# Minibinder design against a Streptomyces M20/M25/M40 family metallo-hydrolase

The target was an M20/M25/M40 family metallo-hydrolase from an unclassified Streptomyces, possibly a single domain of it.

Target sequence: MTPVAAPETQPPRAEVKAAVELYLALHRAPELSGAEHATAALLADRLTALGLTVHRGLAGTPSFLAELRNGPGPTVLIRTELDALPVTEATGLPYASTVPGAMHACGHDLHAAAALGVVSVLNDY

Starting binder: FGVYSFNDEDDVDKLIYEDTLDYDGDKMFLRLKNFDFKSVKKLMFKFIFEIFLEFSKEYGIKDPSDF

This is the structural model for those sequences.
Amino acid sequence: MTPVAAPETQPPRAEVKAAVELYLALHRAPELSGAEHATAALLADRLTALGLTVHRGLAGTPSFLAELRNGPGPTVLIRTELDALPVTEATGLPYASTVPGAMHACGHDLHAAAALGVVSVLNDY
Amino acid sequence: FGVYSFNDEDDVDKLIYEDTLDYDGDKMFLRLKNFDFKSVKKLMFKFIFEIFLEFSKEYGIKDPSDF
Repeated sequence: MTPVAAPETQPPRAEVKAAVELYLALHRAPELSGAEHATAALLADRLTALGLTVHRGLAGTPSFLAELRNGPGPTVLIRTELDALPVTEATGLPYASTVPGAMHACGHDLHAAAALGVVSVLNDY
Repeated sequence: FGVYSFNDEDDVDKLIYEDTLDYDGDKMFLRLKNFDFKSVKKLMFKFIFEIFLEFSKEYGIKDPSDF
């Protein structure tokens, strides 16, 4: 059984724009390690709305697992981090963190948004 | 982030379990059954690039390090 290939074309514009909006939402509301409750809920709720099976609160933490079933075959696992760093954002940007002393300075918000975009594409095929 | 391929579901479960207990930050795990590893990984990088481009057009950002 040959695994299903992701499309070779550019991601659909609608899915890219949705991912940008998700990135901005995550960047504005960073949460530190161990306290990523709203981040986890936002992402898990989106994945649930896409029809994935979601297992929340792994080992009593904000970590979670979402599964996209597509028949028997090998598993591709994407792992992204949820945490922001204890850094005050002084960028003055319109999407800057609204949480004093916390900022996504390592790009984990970008990675999470991209991963959601990947799932949105794979879920439609 | 990381993108991995497994033929054995026990190995997937083991990675998730061990990684969850590692206090290096909390994680989102996406288990994608019966998809091609290389094409999924490529799509992940395409999304990262496309988010940056679309964001740059809207906010005038030219350097990914500003993310």

All structures and shifts in binding described here were computational predictions, not measurements.

## 1. p.Asp19Leu

With p.Asp19Leu, in the binder's first helix, predicted binding was improved. Aspartate had packed against the target's Arg79 and formed a salt bridge with it; leucine kept only the packing. Arginine has a long hydrocarbon stem, and covering it with a nonpolar side chain may have been worth more than pairing its charge. This candidate became the template, the design on which further changes were made.

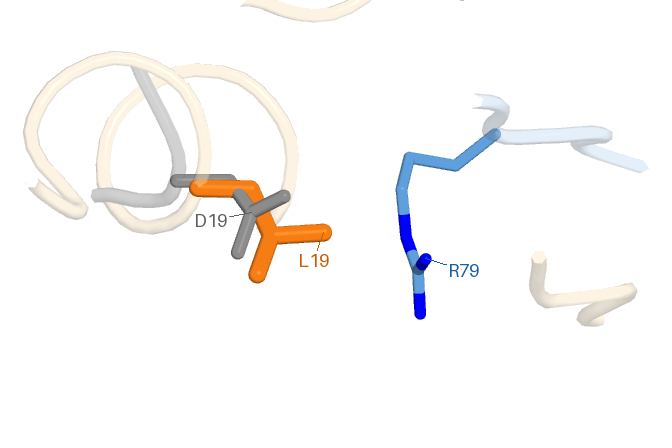
Close-up of p.Asp19Leu beside Arg79, with the old side chain in gray, the new one in orange and target residues in blue. Here and below, any dashes link polar atoms that lie close in one sampled model; some don't hold up in repeat predictions, and the text doesn't count them.

## 2. p.Glu9His/p.Asn34Met/p.Glu50Gly

The combination p.Glu9His/p.Asn34Met/p.Glu50Gly was predicted to be neutral, and the template stood. Histidine lost the first helix's hydrogen bond to target Thr75. In the binder's loop, methionine shifted from the target's Asn70–Pro72 toward Met1–Pro3, while keeping backbone bonds to Val4 and Pro74. Glycine, in the second helix, gave up a salt bridge to target Arg13 and packing on Pro11. Gains and losses may have cancelled.

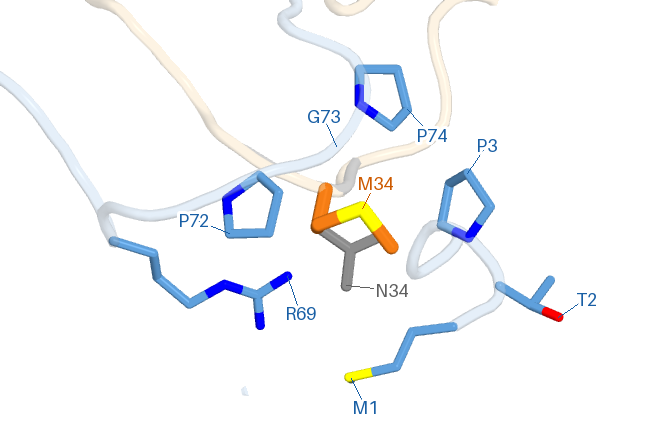
Close-up of p.Asn34Met with target Met1–Pro3, Arg69 and Pro72–Pro74.

## 3. p.Asp26Gly

The loop change p.Asp26Gly left predicted binding unchanged and was not kept. Aspartate had hydrogen-bonded to the backbone of target Gly34 and packed on Pro62, but sat near the like-charged Glu36. Glycine removed that repulsion and made a backbone hydrogen bond to Glu36, while binder Tyr23 took over the bond to Gly34. The trade appeared even.

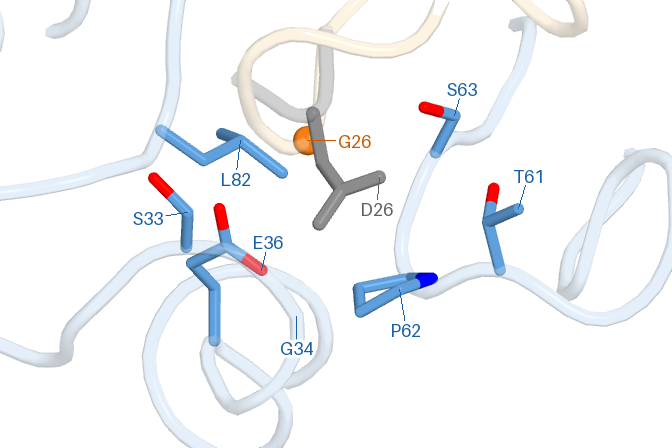
Close-up of p.Asp26Gly with target Gly34, Glu36, Pro62 and Leu82.

## 4. p.Ile51Met

Predicted binding was also unchanged by p.Ile51Met, in the second helix, so isoleucine stayed. Both side chains packed against the target's Ala19, Val20, Leu110, Ala113 and Ala114. This nonpolar patch seemed to accept a branched or a flexible chain equally well.

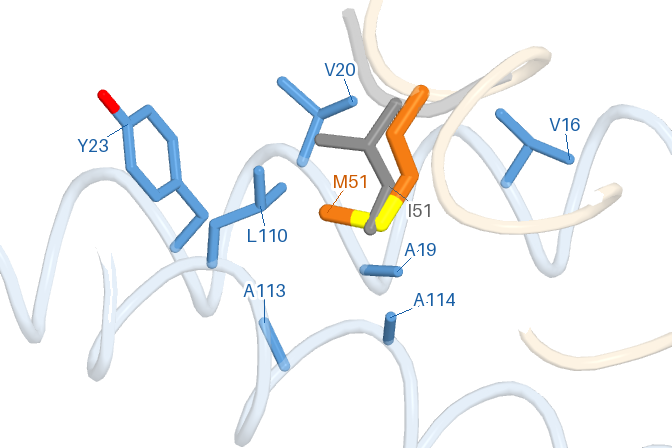
Close-up of p.Ile51Met among target Ala19, Val20, Leu110, Ala113 and Ala114.

## 5. p.Phe47Ile/p.Glu50Phe

Two changes in the second helix, p.Phe47Ile/p.Glu50Phe, were together predicted to be neutral and were set aside. The smaller isoleucine still touched target Pro11, Ala114, Gly117 and Val118, but no longer reached Glu15, Val16, Ala19 or Val121. The new phenylalanine exchanged the salt bridge to target Arg13 for packing on Gln10 and stayed against Pro11 and Val16, perhaps making up some lost coverage.

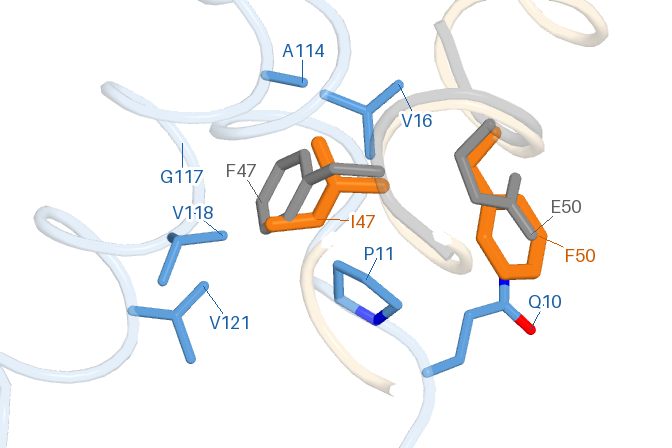
Close-up of p.Phe47Ile/p.Glu50Phe with target Gln10, Pro11, Val16, Ala114 and Val118.

## 6. p.Glu9Asn/p.Val40Met

With p.Glu9Asn/p.Val40Met, predicted binding was reduced, and the pair was dropped. Asparagine lost the hydrogen bond to target Thr75. Methionine, in the second helix, kept valine's contact with target Val76 and extended to Leu122, while neighboring binder Ser39 lost its packing on Ala6. Candidate 2 had given up the Thr75 bond without a net penalty, so crowding by methionine was a plausible cause, though it was not tested alone.

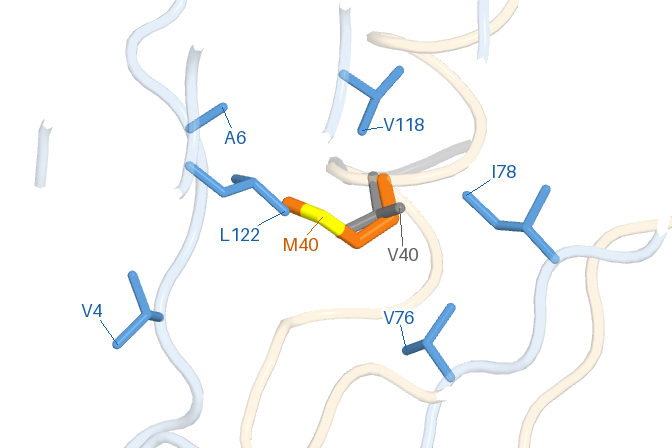
Close-up of p.Val40Met near target Ala6, Val76 and Leu122.

## 7. p.Phe6Tyr/p.Ser39Asn

The pair p.Phe6Tyr/p.Ser39Asn was predicted to be deleterious and was discarded. Tyrosine kept the first strand's backbone bond to target Thr75 but lost packing on Leu77. In the second helix, serine had nestled against target Ala5 and Ala6 and hydrogen-bonded to the Ala6 backbone; asparagine only grazed Ala6. Binder Asn34 also lost its backbone bond to target Val4, suggesting a looser hold on the target's N-terminal segment.

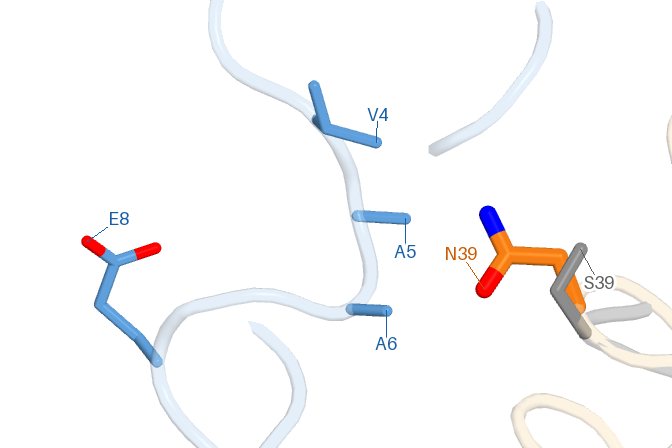
Close-up of p.Ser39Asn beside target Val4, Ala5, Ala6 and Glu8.

## 8. p.Phe6Leu/p.Phe47Met

For p.Phe6Leu/p.Phe47Met, predicted binding was unchanged, as was the template. Leucine kept the backbone bond to target Thr75 but not the packing on Leu77. Of phenylalanine's broad footprint, methionine retained only target Pro11, Ala114 and Gly117, although binder Ile48 gained contact with Ala114. The contacts did not explain why so much packing could be spared.

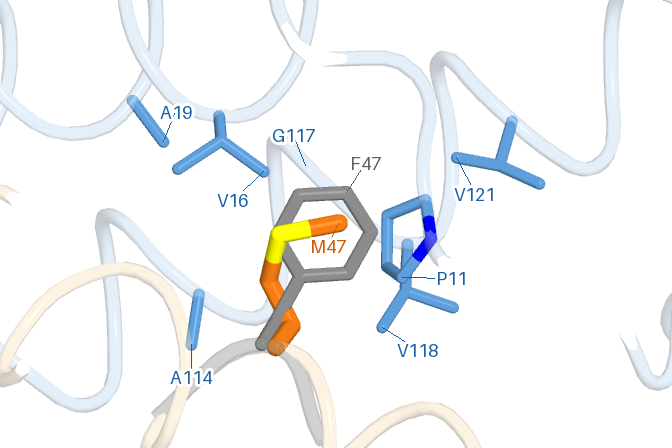
Close-up of p.Phe47Met with target Pro11, Val16, Ala114, Gly117 and Val118.

## 9. p.Lys27Leu/p.Glu58Lys

A neutral result was predicted for p.Lys27Leu/p.Glu58Lys, which was not adopted. At the start of the second strand, leucine preserved lysine's backbone bonds to target Ser63 and Phe64 and its packing on Arg79, and added Glu81. The charge reversal in the second helix removed a like-charge approach to target Glu21, but the new lysine hardly met that residue, so no salt bridge resulted.

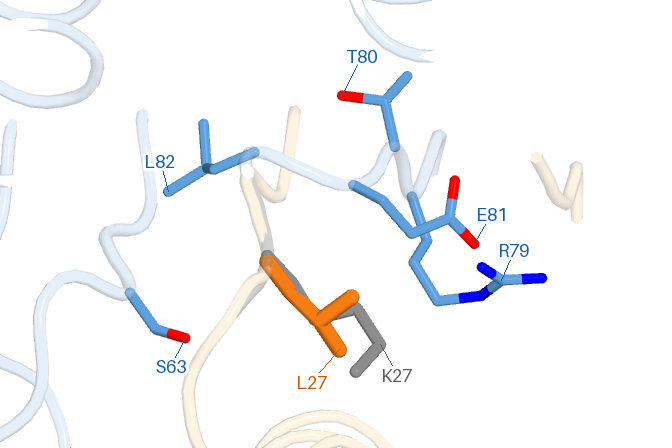
Close-up of p.Lys27Leu with target Ser63, Arg79 and Glu81.

## 10. p.Phe6Thr/p.Glu54Tyr

Making p.Phe6Thr/p.Glu54Tyr left predicted binding unchanged, and neither change was kept. Threonine held the backbone bond to target Thr75, while binder Val12 picked up the Leu77 packing it had lost. In the second helix, tyrosine touched only target Val20, abandoning Val16, Lys17 and a salt bridge to Arg13. Since both leucine and threonine had been tolerated at binder position 6, lost Leu77 packing alone probably did not explain candidate 7.

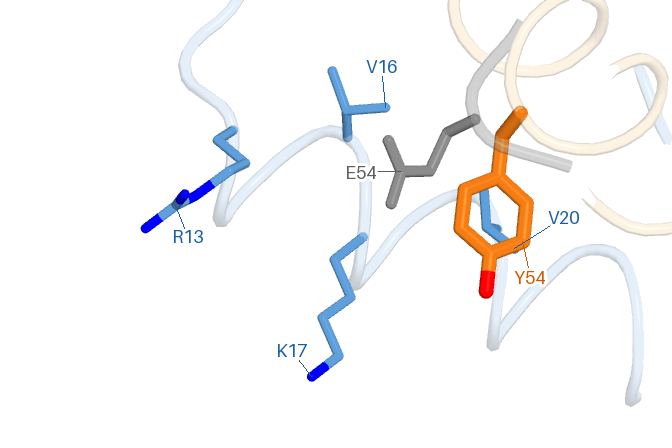
Close-up of p.Glu54Tyr with target Arg13, Val16, Lys17 and Val20.

## 11. p.Thr20Ile/p.Asp26Gly/p.Phe55Met

The triple change p.Thr20Ile/p.Asp26Gly/p.Phe55Met was predicted to be beneficial and became the template. Isoleucine, in the first helix, kept threonine's contact with target Leu58 and added Ser63. Glycine again replaced repulsion from target Glu36 with a backbone hydrogen bond. Methionine, in the second helix, covered target Tyr23, Leu24 and Tyr95 as phenylalanine had. Glycine alone had been neutral, so the gain probably required at least one of the other changes, perhaps through better nonpolar packing.

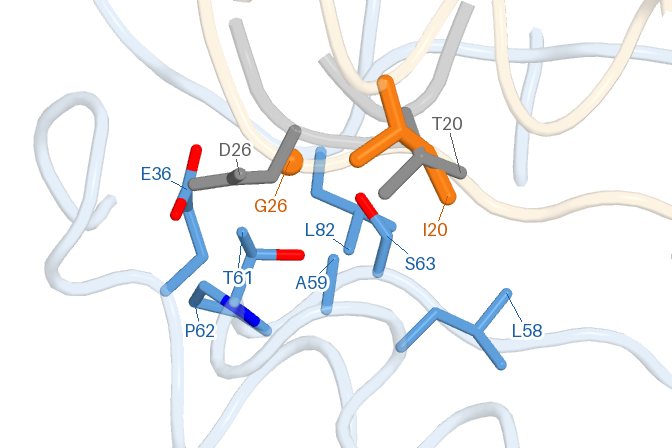
Close-up of p.Asp26Gly and p.Thr20Ile with target Glu36, Leu58, Ser63 and Leu82.

## 12. p.Lys33Pro

At the end of the second strand, p.Lys33Pro was predicted to be neutral, and lysine stayed. Proline, which has no amide hydrogen, lost the backbone bond to target Leu68, along with packing on Arg69. It instead packed on Leu68 and made a backbone hydrogen bond to Asn70, apparently a fair exchange where the strand gave way to a loop.

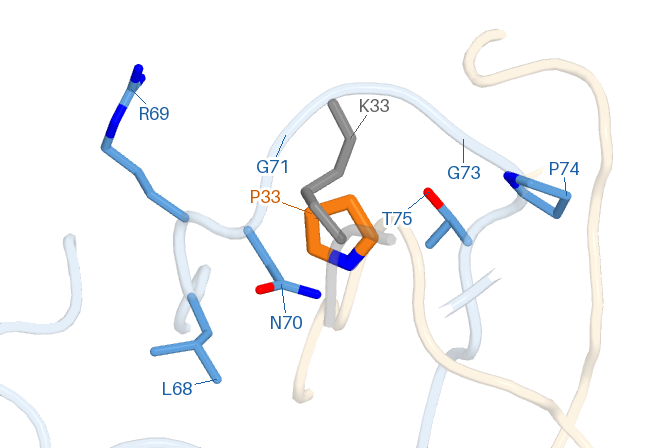
Close-up of p.Lys33Pro with target Leu68, Arg69 and Asn70.

## 13. p.Lys27Asn/p.Phe67Leu

Predicted binding was improved by p.Lys27Asn/p.Phe67Leu, making this the new template. Asparagine kept the strand's backbone bonds and replaced packing on target Arg79 with side-chain hydrogen bonds to Arg79 and Ser63. Binder Tyr23 moved from target Gly34 to Glu81 and Asp83. The C-terminal leucine touched target Tyr23 and Leu110, as phenylalanine had. A neutral polar group may have suited Arg79 better than another positive charge, but the two changes were not separated.

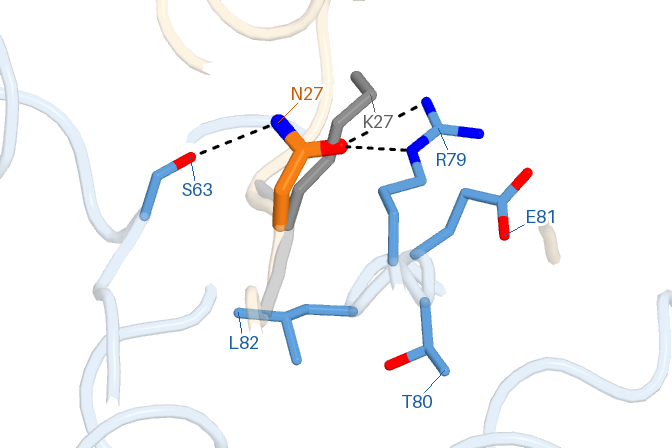
Close-up of p.Lys27Asn with target Ser63, Arg79 and Glu81.

## 14. p.Leu15Trp/p.Ile61Pro

The changes p.Leu15Trp/p.Ile61Pro reduced predicted binding and were rejected. In the first helix, tryptophan packed on target Leu77, which leucine had only brushed. In the binder's tail, proline lost isoleucine's faint contact with target Tyr95, and binder Leu67 came away from target Tyr23 and Leu110. Proline's rigid backbone may have redirected the tail, although a cost from tryptophan's bulk could not be excluded.

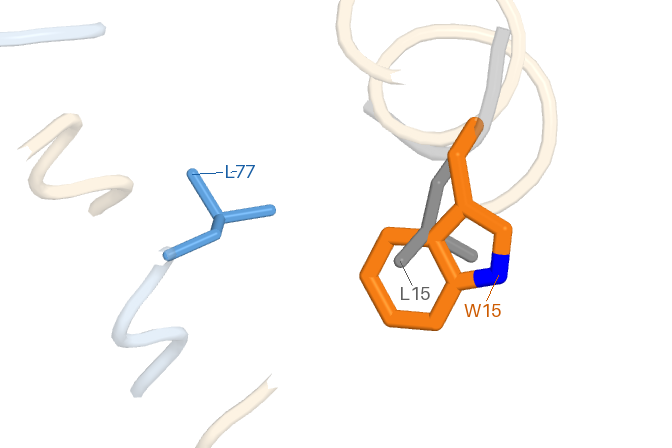
Close-up of p.Leu15Trp beside target Leu77.

## 15. p.Asp24Ala

Predicted binding was unchanged with p.Asp24Ala, so the template was retained. Both side chains at this loop position only skimmed the target's Ser33 and Gly34, leaving little to gain or lose by removing the charge.

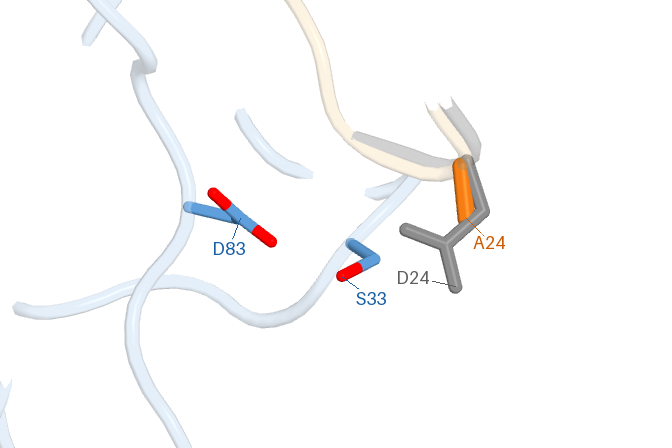
Close-up of p.Asp24Ala near target Ser33 and Asp83.

## 16. p.Val3Ile/p.Asn27Tyr/p.Leu30Ile

Three strand changes, p.Val3Ile/p.Asn27Tyr/p.Leu30Ile, were jointly predicted to be neutral and were not carried forward. Binder Ile3 lost valine's firm contact with target Ile78. Tyrosine traded asparagine's side-chain hydrogen bonds for packing on target Arg79 and Glu81. Binder Ile30 kept target Ala115 and Val119 but lost packing on Leu47 and Ile78. Preserved backbone pairing and new bonds from binder Phe1 and Tyr4 to Arg79 may have compensated.

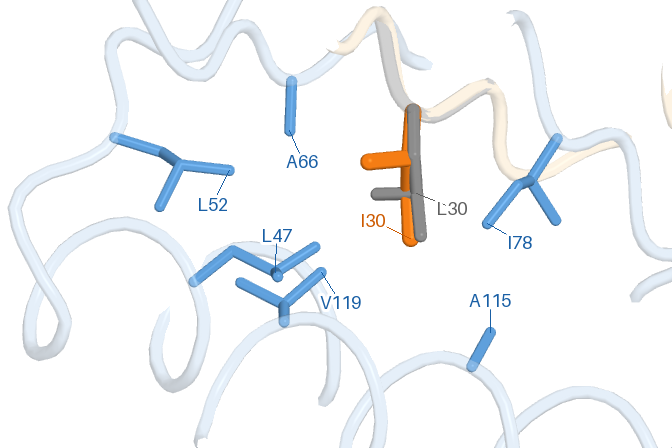
Close-up of p.Leu30Ile with target Leu47, Ile78, Ala115 and Val119.

## 17. p.Leu19Val

The change p.Leu19Val was predicted to be neutral, and leucine remained. Valine packed against target Arg79 just as leucine had. Read with candidate 1, this suggested that nonpolar character mattered more here than side-chain length.

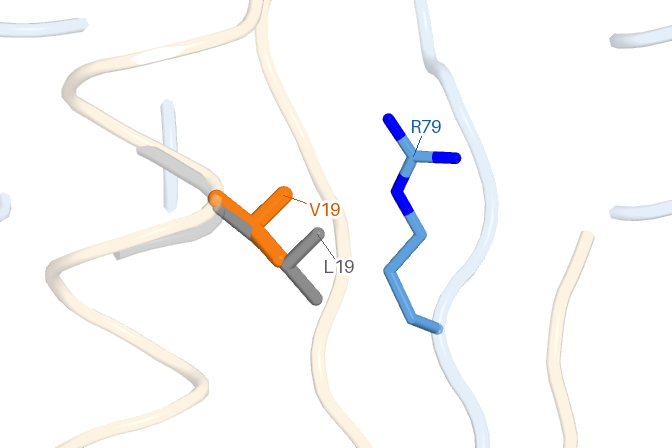
Close-up of p.Leu19Val beside target Arg79.

## 18. p.Phe35Ser

With p.Phe35Ser, in the loop before the second helix, predicted binding was unchanged and the template held. Phenylalanine had packed against target Val4, Leu68, Asn70 and Leu122. Serine gave these up for contact with Val76 and a backbone bond to Pro74, which may have offset the loss of the ring.

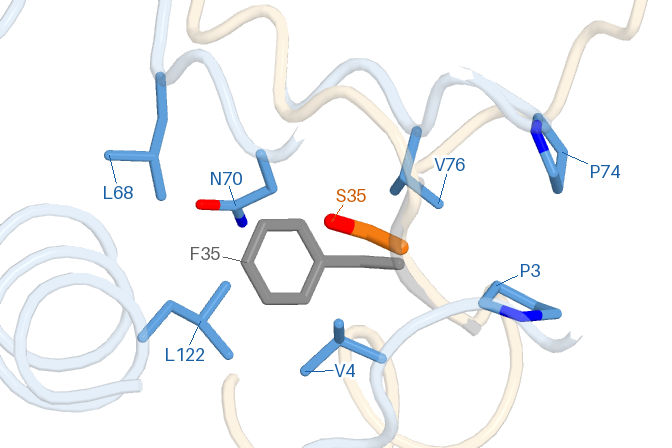
Close-up of p.Phe35Ser with target Val4, Leu68, Asn70, Pro74, Val76 and Leu122.

## The final design and the target's preferences

Candidate 13 was the best overall, carrying p.Asp19Leu/p.Thr20Ile/p.Asp26Gly/p.Lys27Asn/p.Phe55Met/p.Phe67Leu. Its predicted binding was greatly improved over the start, and its interface was modelled with confidence.

Final binder: FGVYSFNDEDDVDKLIYELILDYDGGNMFLRLKNFDFKSVKKLMFKFIFEIFLEMSKEYGIKDPSDL

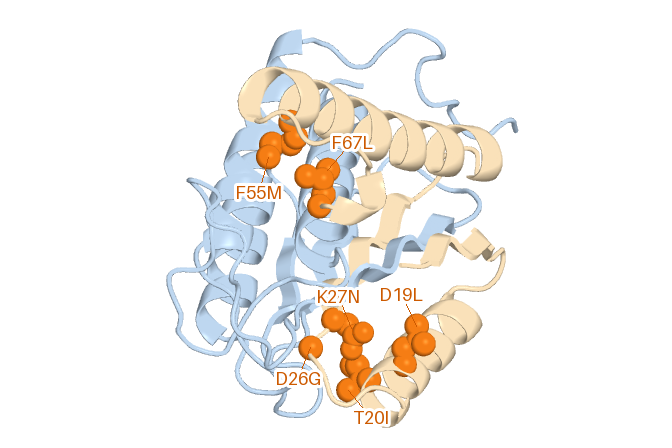
The whole final complex, with the target in pale blue, the binder in pale orange and side chains that differ from the start as orange spheres.

The predictions favored a binder whose strands paired with the target's. Binder Gly2, Tyr4 and Phe6 made backbone bonds along target Thr75–Arg79, while binder residues 27–33 ran between target Phe64–Leu68 and Val76–Thr80, burying the nonpolar Met28, Phe29, Leu30 and Leu32. In the second helix, binder Leu43, Met44, Phe47, Ile48, Ile51 and Met55 covered a largely hydrophobic face formed by target Val16–Leu24 and Leu110–Val121. Other nonpolar residues were tolerated at positions 47 and 51.

The clearest preference was for a nonpolar side chain, leucine or valine, at binder position 19 against target Arg79. Ile20, Gly26, Asn27, Met55 and Leu67 were favored as parts of combinations, and position 27 also accepted tyrosine alongside other changes. Salt bridges to target Arg13 appeared dispensable.

The predictions argued for keeping binder Ser39 and Val40 small and for leaving the tail free to settle on target Tyr23 and Leu110. Asn39, Met40 and Pro61 were the likeliest changes to avoid, though each came with a partner (Tyr6, Asn9 and Trp15, respectively) that may have shared the cost.